# Changes to a helical minibinder against a Micrococcaceae acylphosphatase

The binder covered a patch of Micrococcaceae acylphosphatase made up of a short loop, the helix that follows it and a nearby strand. This surface mixes aromatic and aliphatic side chains with charged ones.

Target sequence: MSPHYIGTMADAADHDAGQDVRLRARVEGVVQAVGFRYWTVRKAEELSLTGTVRNEDDGTVAVVVEGPQSVVLEFRRWLGSDDAPGRVDHVEESVSPATGEFSSFDVVY

Starting binder, 77 residues: PTPAERRVHALIDEVDDDMLVVLSRMMRLERRAAAGEIDLEDPEEGAVYRALRARLRVLERRYKRLAAELRRLEAAR

Computed backbone of the complex, before any changes:
């Protein structure tokens, strides 16, 4: 009998909880021409997150961040908070495993 | 939005563009320093960086004043 086919599944789950994630957010509202990109860069740098922020032609702001799940969650809370500039009406978001492709947080045009 | 609000929005947009340009230049210098190409603490090599930082602080203060003015105009409707 294989002695190890059930054994350490809980340990694997605990280890996976620390893996980096990617949050991709499309931010809708009054979010262009209100300082949103600038303060998003400042917040991402404060939290040591990598990724990008970009104004879209449709008036939304596209944000991508990568980092530890708990830190990315803190960033996500900030996006919808009174501390974020402008007025965020809706955030369309998805979360996936981080790719590690970013070395910094940058504005993309 | 009222005409006054539109004028303040336009001023914020201008400051936002300026802050992004300054920030981009500062971040480029920070990356060069991390690569060992320049020393931001050196009086000569760090002079541009210090000037950009000072300008950014001025722009941030202007942004905060304009954002506060916009909130006052919106509350007065």
């Amino acid at each position: 009998m294989s002695p190890h086919y059930i054994g350490t599944m809980a340990d694997a789950a605990d280890h996976d909880a620390g893996q980096d994630v990617r949050l991709r957010a499309r931010v809708e509202g009054v979010v262009q021409a209100v300082g949103f990109r600038y303060w998003t860069v400042r917040k991402a740098e404060e939290l040591s997150l990598t990724g990008t922020v970009r104004n879209e032609d449709d008036g939304t702001v596209a944000v991508v961040v990568e980092g530890p799940q708990s830190v990315v969650l803190e960033f996500r809370r900030w996006l919808g908070s009174d501390d974020a500039p402008g007025r965020v009406d809706h955030v369309e978001e998805s979360v996936s495993p981080a790719t590690g492709e970013f070395s910094s947080f940058d504005v993309v045009y | 939005p009222t005409p006054a609000e539109r004028r303040v929005h336009a001023l914020i947009d201008e400051v936002d563009d300026d802050m992004l340009v300054v920030l981009s230049r500062m971040m480029r210098l920070e990356r060069r320093a991390a690569a060992g190409e320049i020393d931001l603490e050196d009086p000569e090599e760090g002079a541009v960086y210090r000037a950009l930082r000072a300008r950014l602080r001025v722009l941030e203060r202007r942004y905060k004043r304009l954002a506060a003015e916009l909130r006052r105009l919106e509350a007065a409707r």

All structures were computed, and each effect on binding was a judgment drawn from a prediction model's rating of the interface, not a measurement.

At the start, the binder's first helix laid M19, L20 and L23 against target Y38 and M27 against target V41, while D16 and D17 paired with target R37. Its second helix contributed L56, E60 and Y63. Each mutant was made from the working design, meaning the best one so far. Below, residues belong to the binder unless marked as the target's.

## The surface around target Y38

M19I was predicted to be harmful. M19 had rested against target Y38, and with isoleucine there the binder could not be placed reliably. A side chain that branches close to the backbone may follow the ring less easily than flexible methionine.

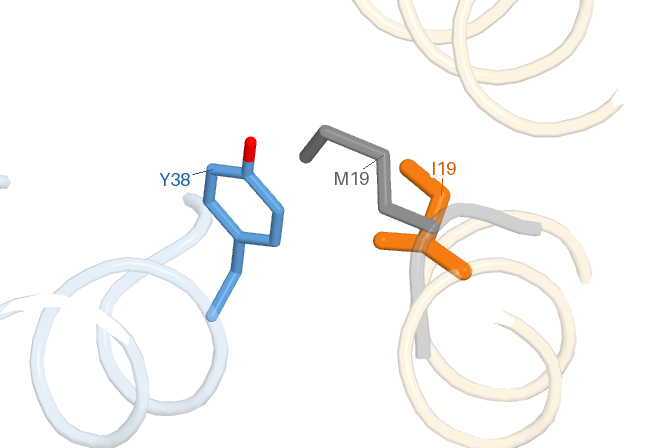
M19I beside target Y38, with the old side chain in gray, the new one in orange and target residues in blue. Throughout, dashed lines are the polar contacts of just the one model drawn; the text goes by what most predictions agree on, which may be fewer bonds.

The prediction for L20Y was also harmful. L20 had sat among target R37, Y38 and V107, spanning the target's helix and strand. The mutant had no dependable docking position, perhaps because tyrosine was too bulky for that space.

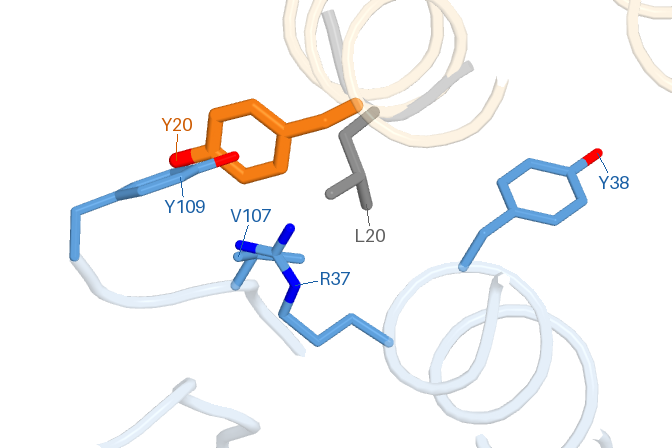
L20Y laid onto the earlier design's pose, with target R37, Y38, V107 and Y109.

Together, D13E and E60Q were predicted to be harmful. D13 had only grazed target A33, whereas E60 had hydrogen-bonded to target Y38, lain against target Y38 and W39, and formed a salt bridge with target R42. No convincing complex emerged. Losing the charge at position 60 is a plausible cause, though neither change was tested alone.

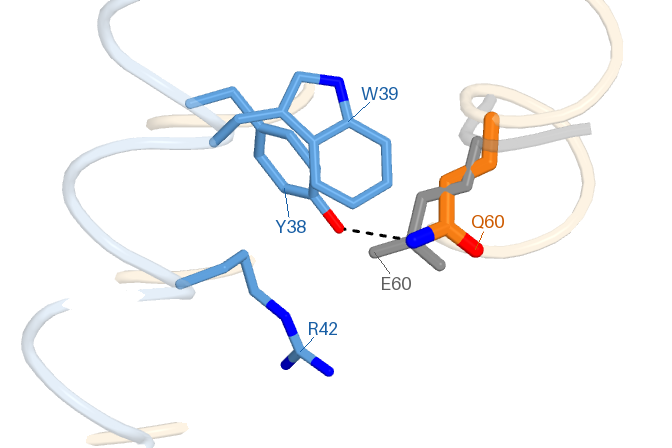
E60Q with target Y38, W39 and R42.

The mutant carrying L56K and Y63N came out as harmful in the prediction. On the second helix, L56 had touched target Y38 and Y63 had hydrogen-bonded to the backbone of target V34. Lysine put a charge at a nonpolar contact and asparagine had less reach than tyrosine, so either might explain the binder's uncertain placement.

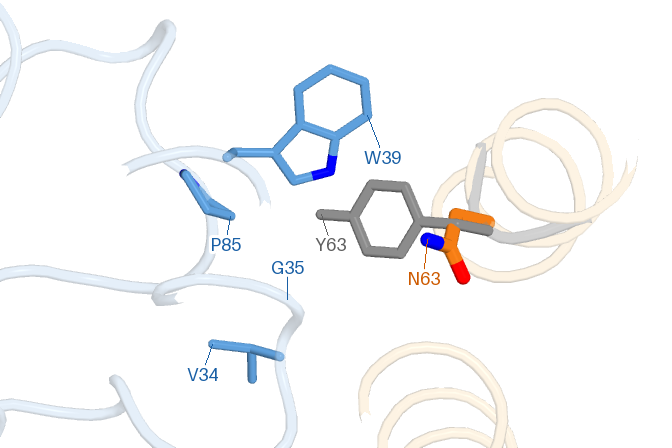
Y63N overlaid on the earlier design's pose, with target V34, G35, W39 and P85.

L20Q with E60D was predicted to be harmful. The first change made the contact with target Y38 and V107 polar, and the second shortened the acid that had reached target R42. The resulting arrangement was too uncertain to read, and the two effects could not be separated.

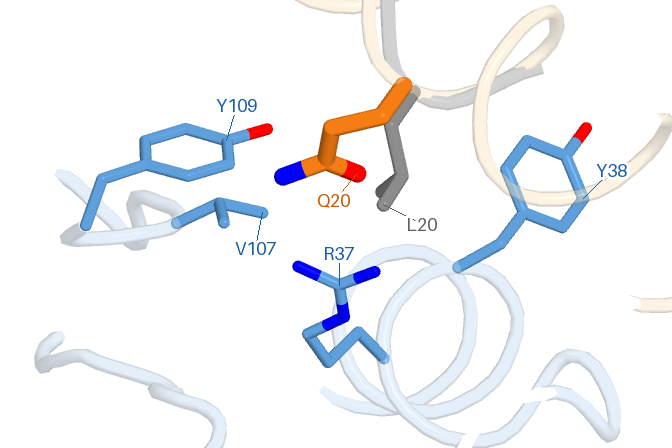
L20Q superposed on the earlier design's pose, with target R37, Y38, V107 and Y109.

Combining D13Y and L23I was computed to be harmful. A large ring replaced the acid near target A33, and isoleucine replaced a leucine lying against target Y38 and V41. No trustworthy fit was found. Either the added bulk or the shifted branch point could have been responsible.

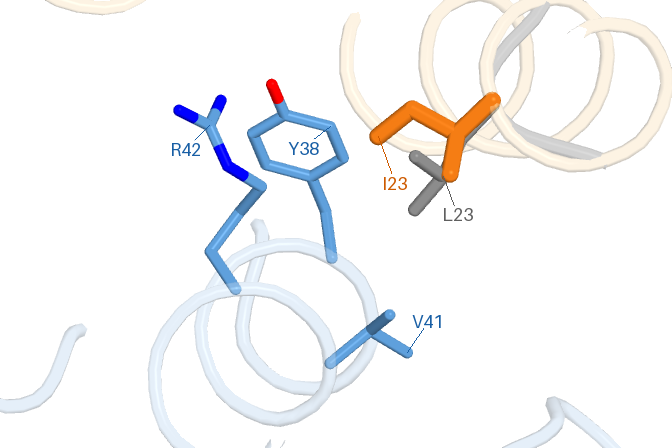
L23I laid onto the earlier design's pose, with target Y38, V41 and R42.

M19F was predicted to be harmful. Phenylalanine could in principle stack on target Y38, where methionine had lain, but the binder found no clear position. Taken with M19I, this suggested that the site needed methionine's slim, flexible shape as well as its hydrophobicity. The starting sequence remained the working design.

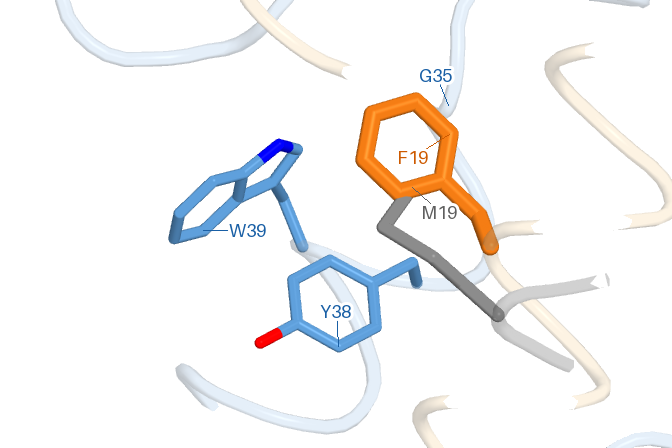
M19F with target G35, Y38 and W39.

## Charged side chains along the target helix

E30R was predicted to be very helpful, and it entered the working design. E30, on the first helix, had made no lasting contact, while arginine just reached target E45. Elsewhere, D16 traded its salt bridge with target R37 for a hydrogen bond to the backbone of target G35. These contacts hardly explain so large a gain, but replacing like charges with opposite ones near target E45 may have contributed.

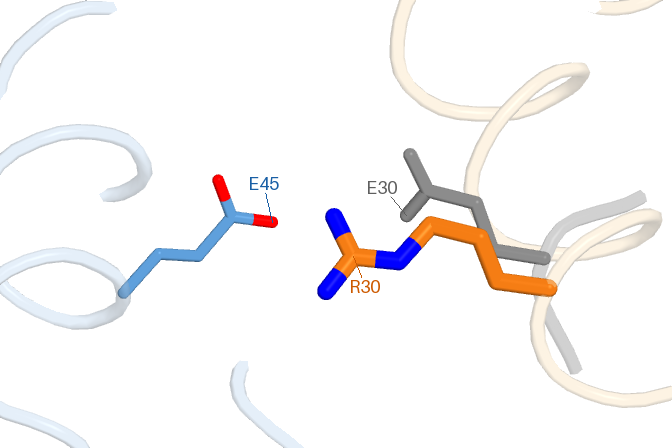
E30R beside target E45.

The pair D17Q and E60Y was predicted to be very harmful. D17 had by then only brushed target R37, while E60 still engaged target Y38, W39 and R42. With both acids gone, the binder had no reliable placement. E60 had more contacts to lose, but this mutant did not isolate its role.

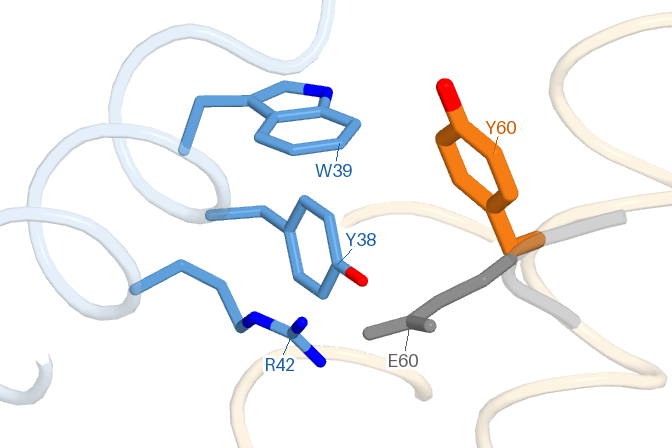
E60Y with target Y38, W39 and R42.

On its own, E60I was computed to be very harmful. Isoleucine barely reached target Y38, giving up the hydrogen bond to it, the contact with target W39 and the salt bridge with target R42. Contacts made by I12, D16 and L20 shifted too. Glutamate probably suited the site because its methylenes could lie against the rings while its carboxylate met polar partners.

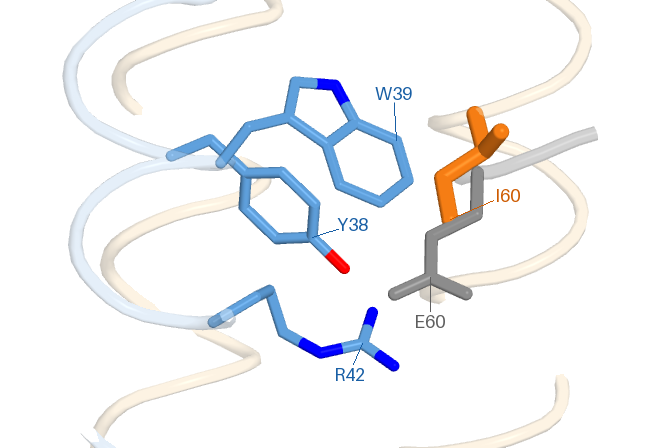
E60I with target Y38, W39 and R42.

## From target W39 to target E45

S24L and K64F together were predicted to be helpful, and both were carried forward. S24 had had no stable partner, whereas leucine lightly touched target V41, F105 and V107. F64 lay against target W39 as lysine had, now ring against ring. H9 gained a hydrogen bond to the backbone of target A33, and D16 regained target R37 while moving its backbone bond from target G35 to target Y38. Added nonpolar surface may have helped, but neither change could be credited alone.

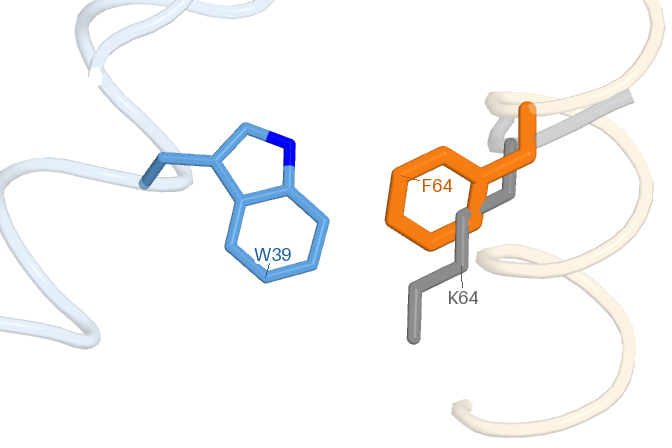
K64F beside target W39.

For L23P, the predicted effect was severely harmful. L23 had nestled against target Y38, V41 and R42, and the mutant gave no credible complex. Proline lacks the backbone amide hydrogen that a helix relies on, so it probably distorted the first helix as well as removing those contacts.

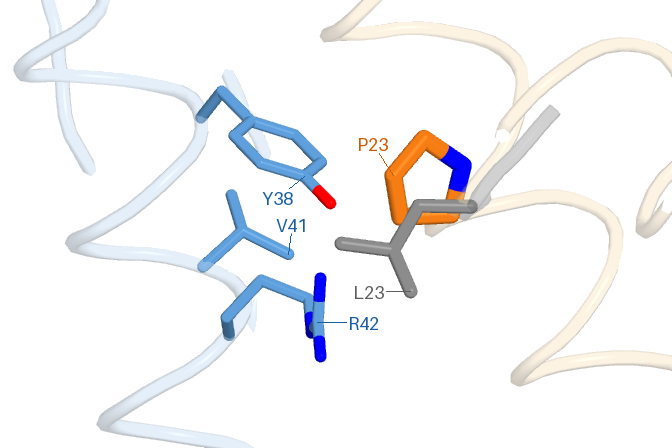
L23P with target Y38, V41 and R42.

The reversal R30E was predicted to be harmful. In the working design, R30 had come to form a salt bridge with target E45, whereas glutamate found no regular partner. The bonds from H9 and D16 to the target backbone also disappeared. This supported the inference that a positive charge suited this end of the interface.

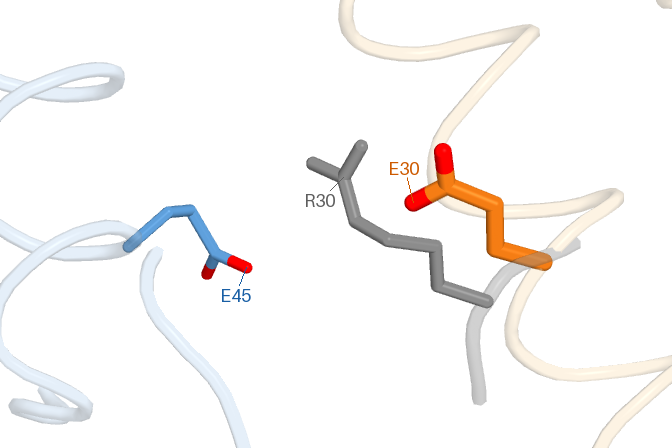
R30E beside target E45.

## The target loop and the start of its helix

D13G was predicted to be harmless, with no clear gain, and was not kept. Aspartate had leaned on target A33, which glycine scarcely touched. H9 lost its backbone bond, D16 exchanged its bonds to target R37 and Y38 for the backbone of target V34 and G35, and L24 settled against target V107. The gains may have offset the losses.

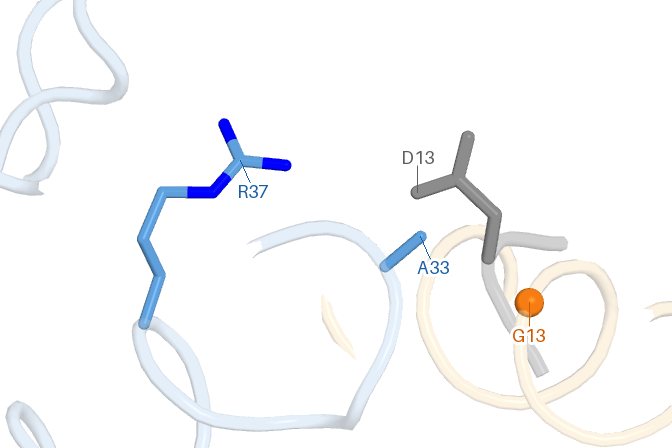
D13G with target A33 and R37.

L20Y combined with L23T was very harmful in the prediction. Between them, these leucines had covered target R37, Y38, V41, R42 and V107, and without them the binder's position was unresolved. L20Y had already been unfavorable alone. The smaller, more polar threonine may have added to the damage, but its share was unknown.

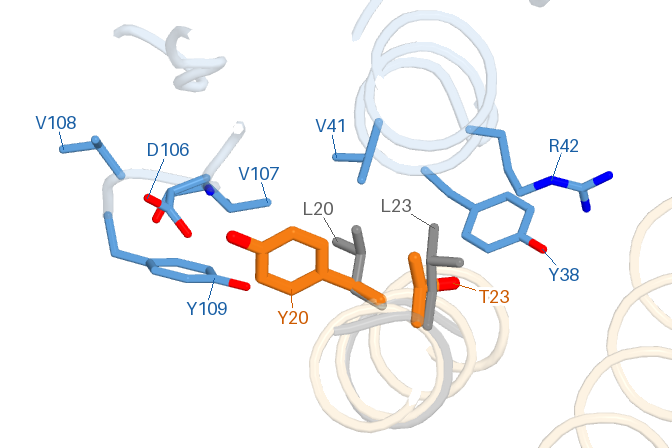
L20Y and L23T overlaid on the earlier design's pose, with target residues including Y38, V41, R42 and V107.

I12R was predicted to be strongly harmful. Isoleucine had sat against target V34 in the loop, while arginine made only glancing contact. H9 lost its bond to target A33, and D16 swapped its bonds to target R37 and Y38 for one to target G35. A long, charged side chain was probably a poor partner for that small nonpolar surface.

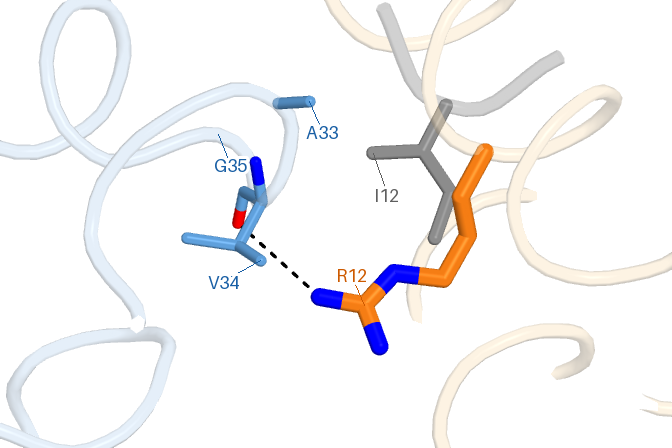
I12R with target A33, V34 and G35.

D16E was predicted to be helpful and joined the working design. Aspartate had touched target G35, paired with target R37 and hydrogen-bonded to the backbone of target Y38. Glutamate kept all of this, added backbone bonds to target F36 and R37, and lay against target R37 and Y38. The extra methylene apparently let the carboxylate cap the first turn of the target helix, where free amide groups favor a negative charge.

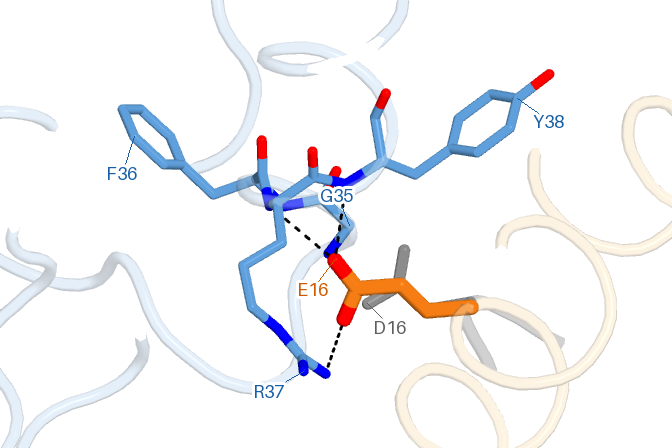
D16E with target G35, F36, R37 and Y38.

## The edges of the patch

M27R came out as harmless in the prediction but offered no advantage, so methionine stayed. M27 had rested on target V41 and E45. Arginine instead formed salt bridges with target E45 and D106 and a hydrogen bond to the backbone of target F105. Meanwhile, E16 lost its bond to target F36, and D17 and L20 lost their interactions with target R37, which may have cancelled the benefit.

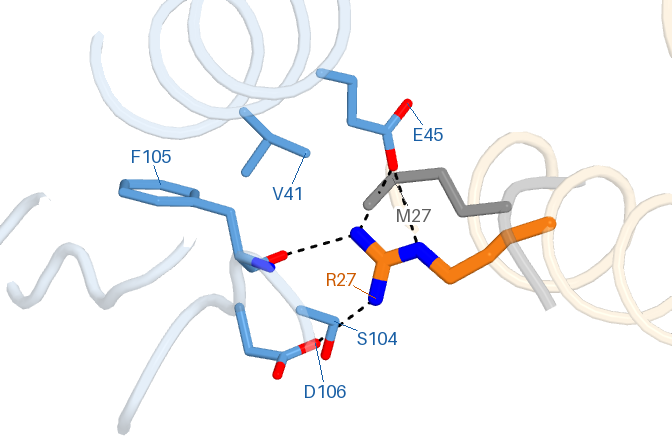
M27R with target V41, E45, S104, F105 and D106.

D13L was predicted to be very harmful. D13 had by then acquired a salt bridge with target R37 alongside its contact with target A33, and leucine kept only the latter. H9 lost its backbone bond, I12 came off target V34, and E16 made new contacts along the target loop. Glycine had been tolerated before this salt bridge appeared, so either the lost charge or leucine's bulk could have mattered.

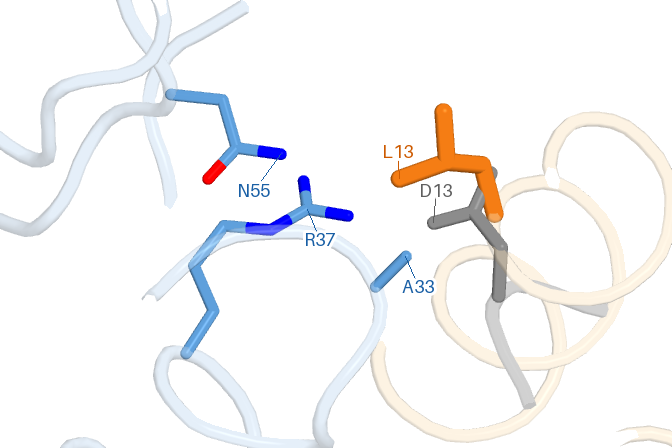
D13L with target A33, R37 and N55.

## The whole interface

The best design carried D16E, S24L, E30R and K64F. Its interface was modelled with confidence and was predicted to be far better than the starting one.

Final sequence: PTPAERRVHALIDEVEDDMLVVLLRMMRLRRRAAAGEIDLEDPEEGAVYRALRARLRVLERRYFRLAAELRRLEAAR

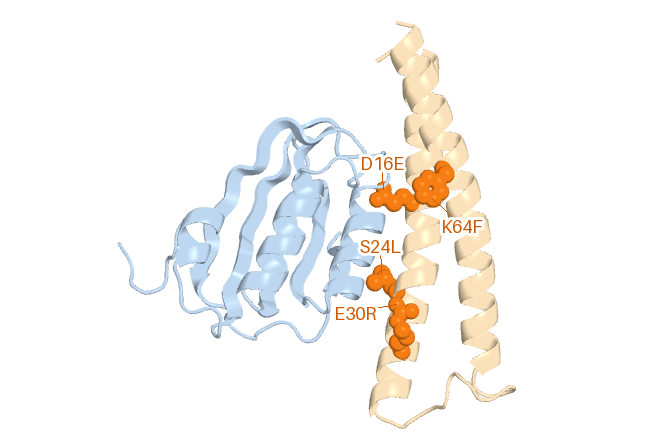
The final complex, with the target in pale blue, the binder in pale orange and side chains that differ from the start as orange spheres.

The predictions favored a nonpolar center of M19, L20, L23 and L56 around target Y38, with I12 against target V34. Shape appeared to matter, since neither isoleucine nor phenylalanine could replace M19. Y63 and F64 covered target W39, although the benefit of F64 was seen only together with L24.

Around this center, the predictions favored long charged side chains: glutamate at 16 for the start of the target helix and target R37, glutamate at 60 for target Y38 and R42, and arginine at 30 for target E45. D13 and D17 also paired with target R37, and H9 and Y63 bonded to the backbone of the target loop. Position 27 accepted either methionine or arginine.

The computed outcomes argued against tyrosine at 20, proline at 23, arginine at 12, leucine at 13, an acid at 30 and giving up the glutamate at 60.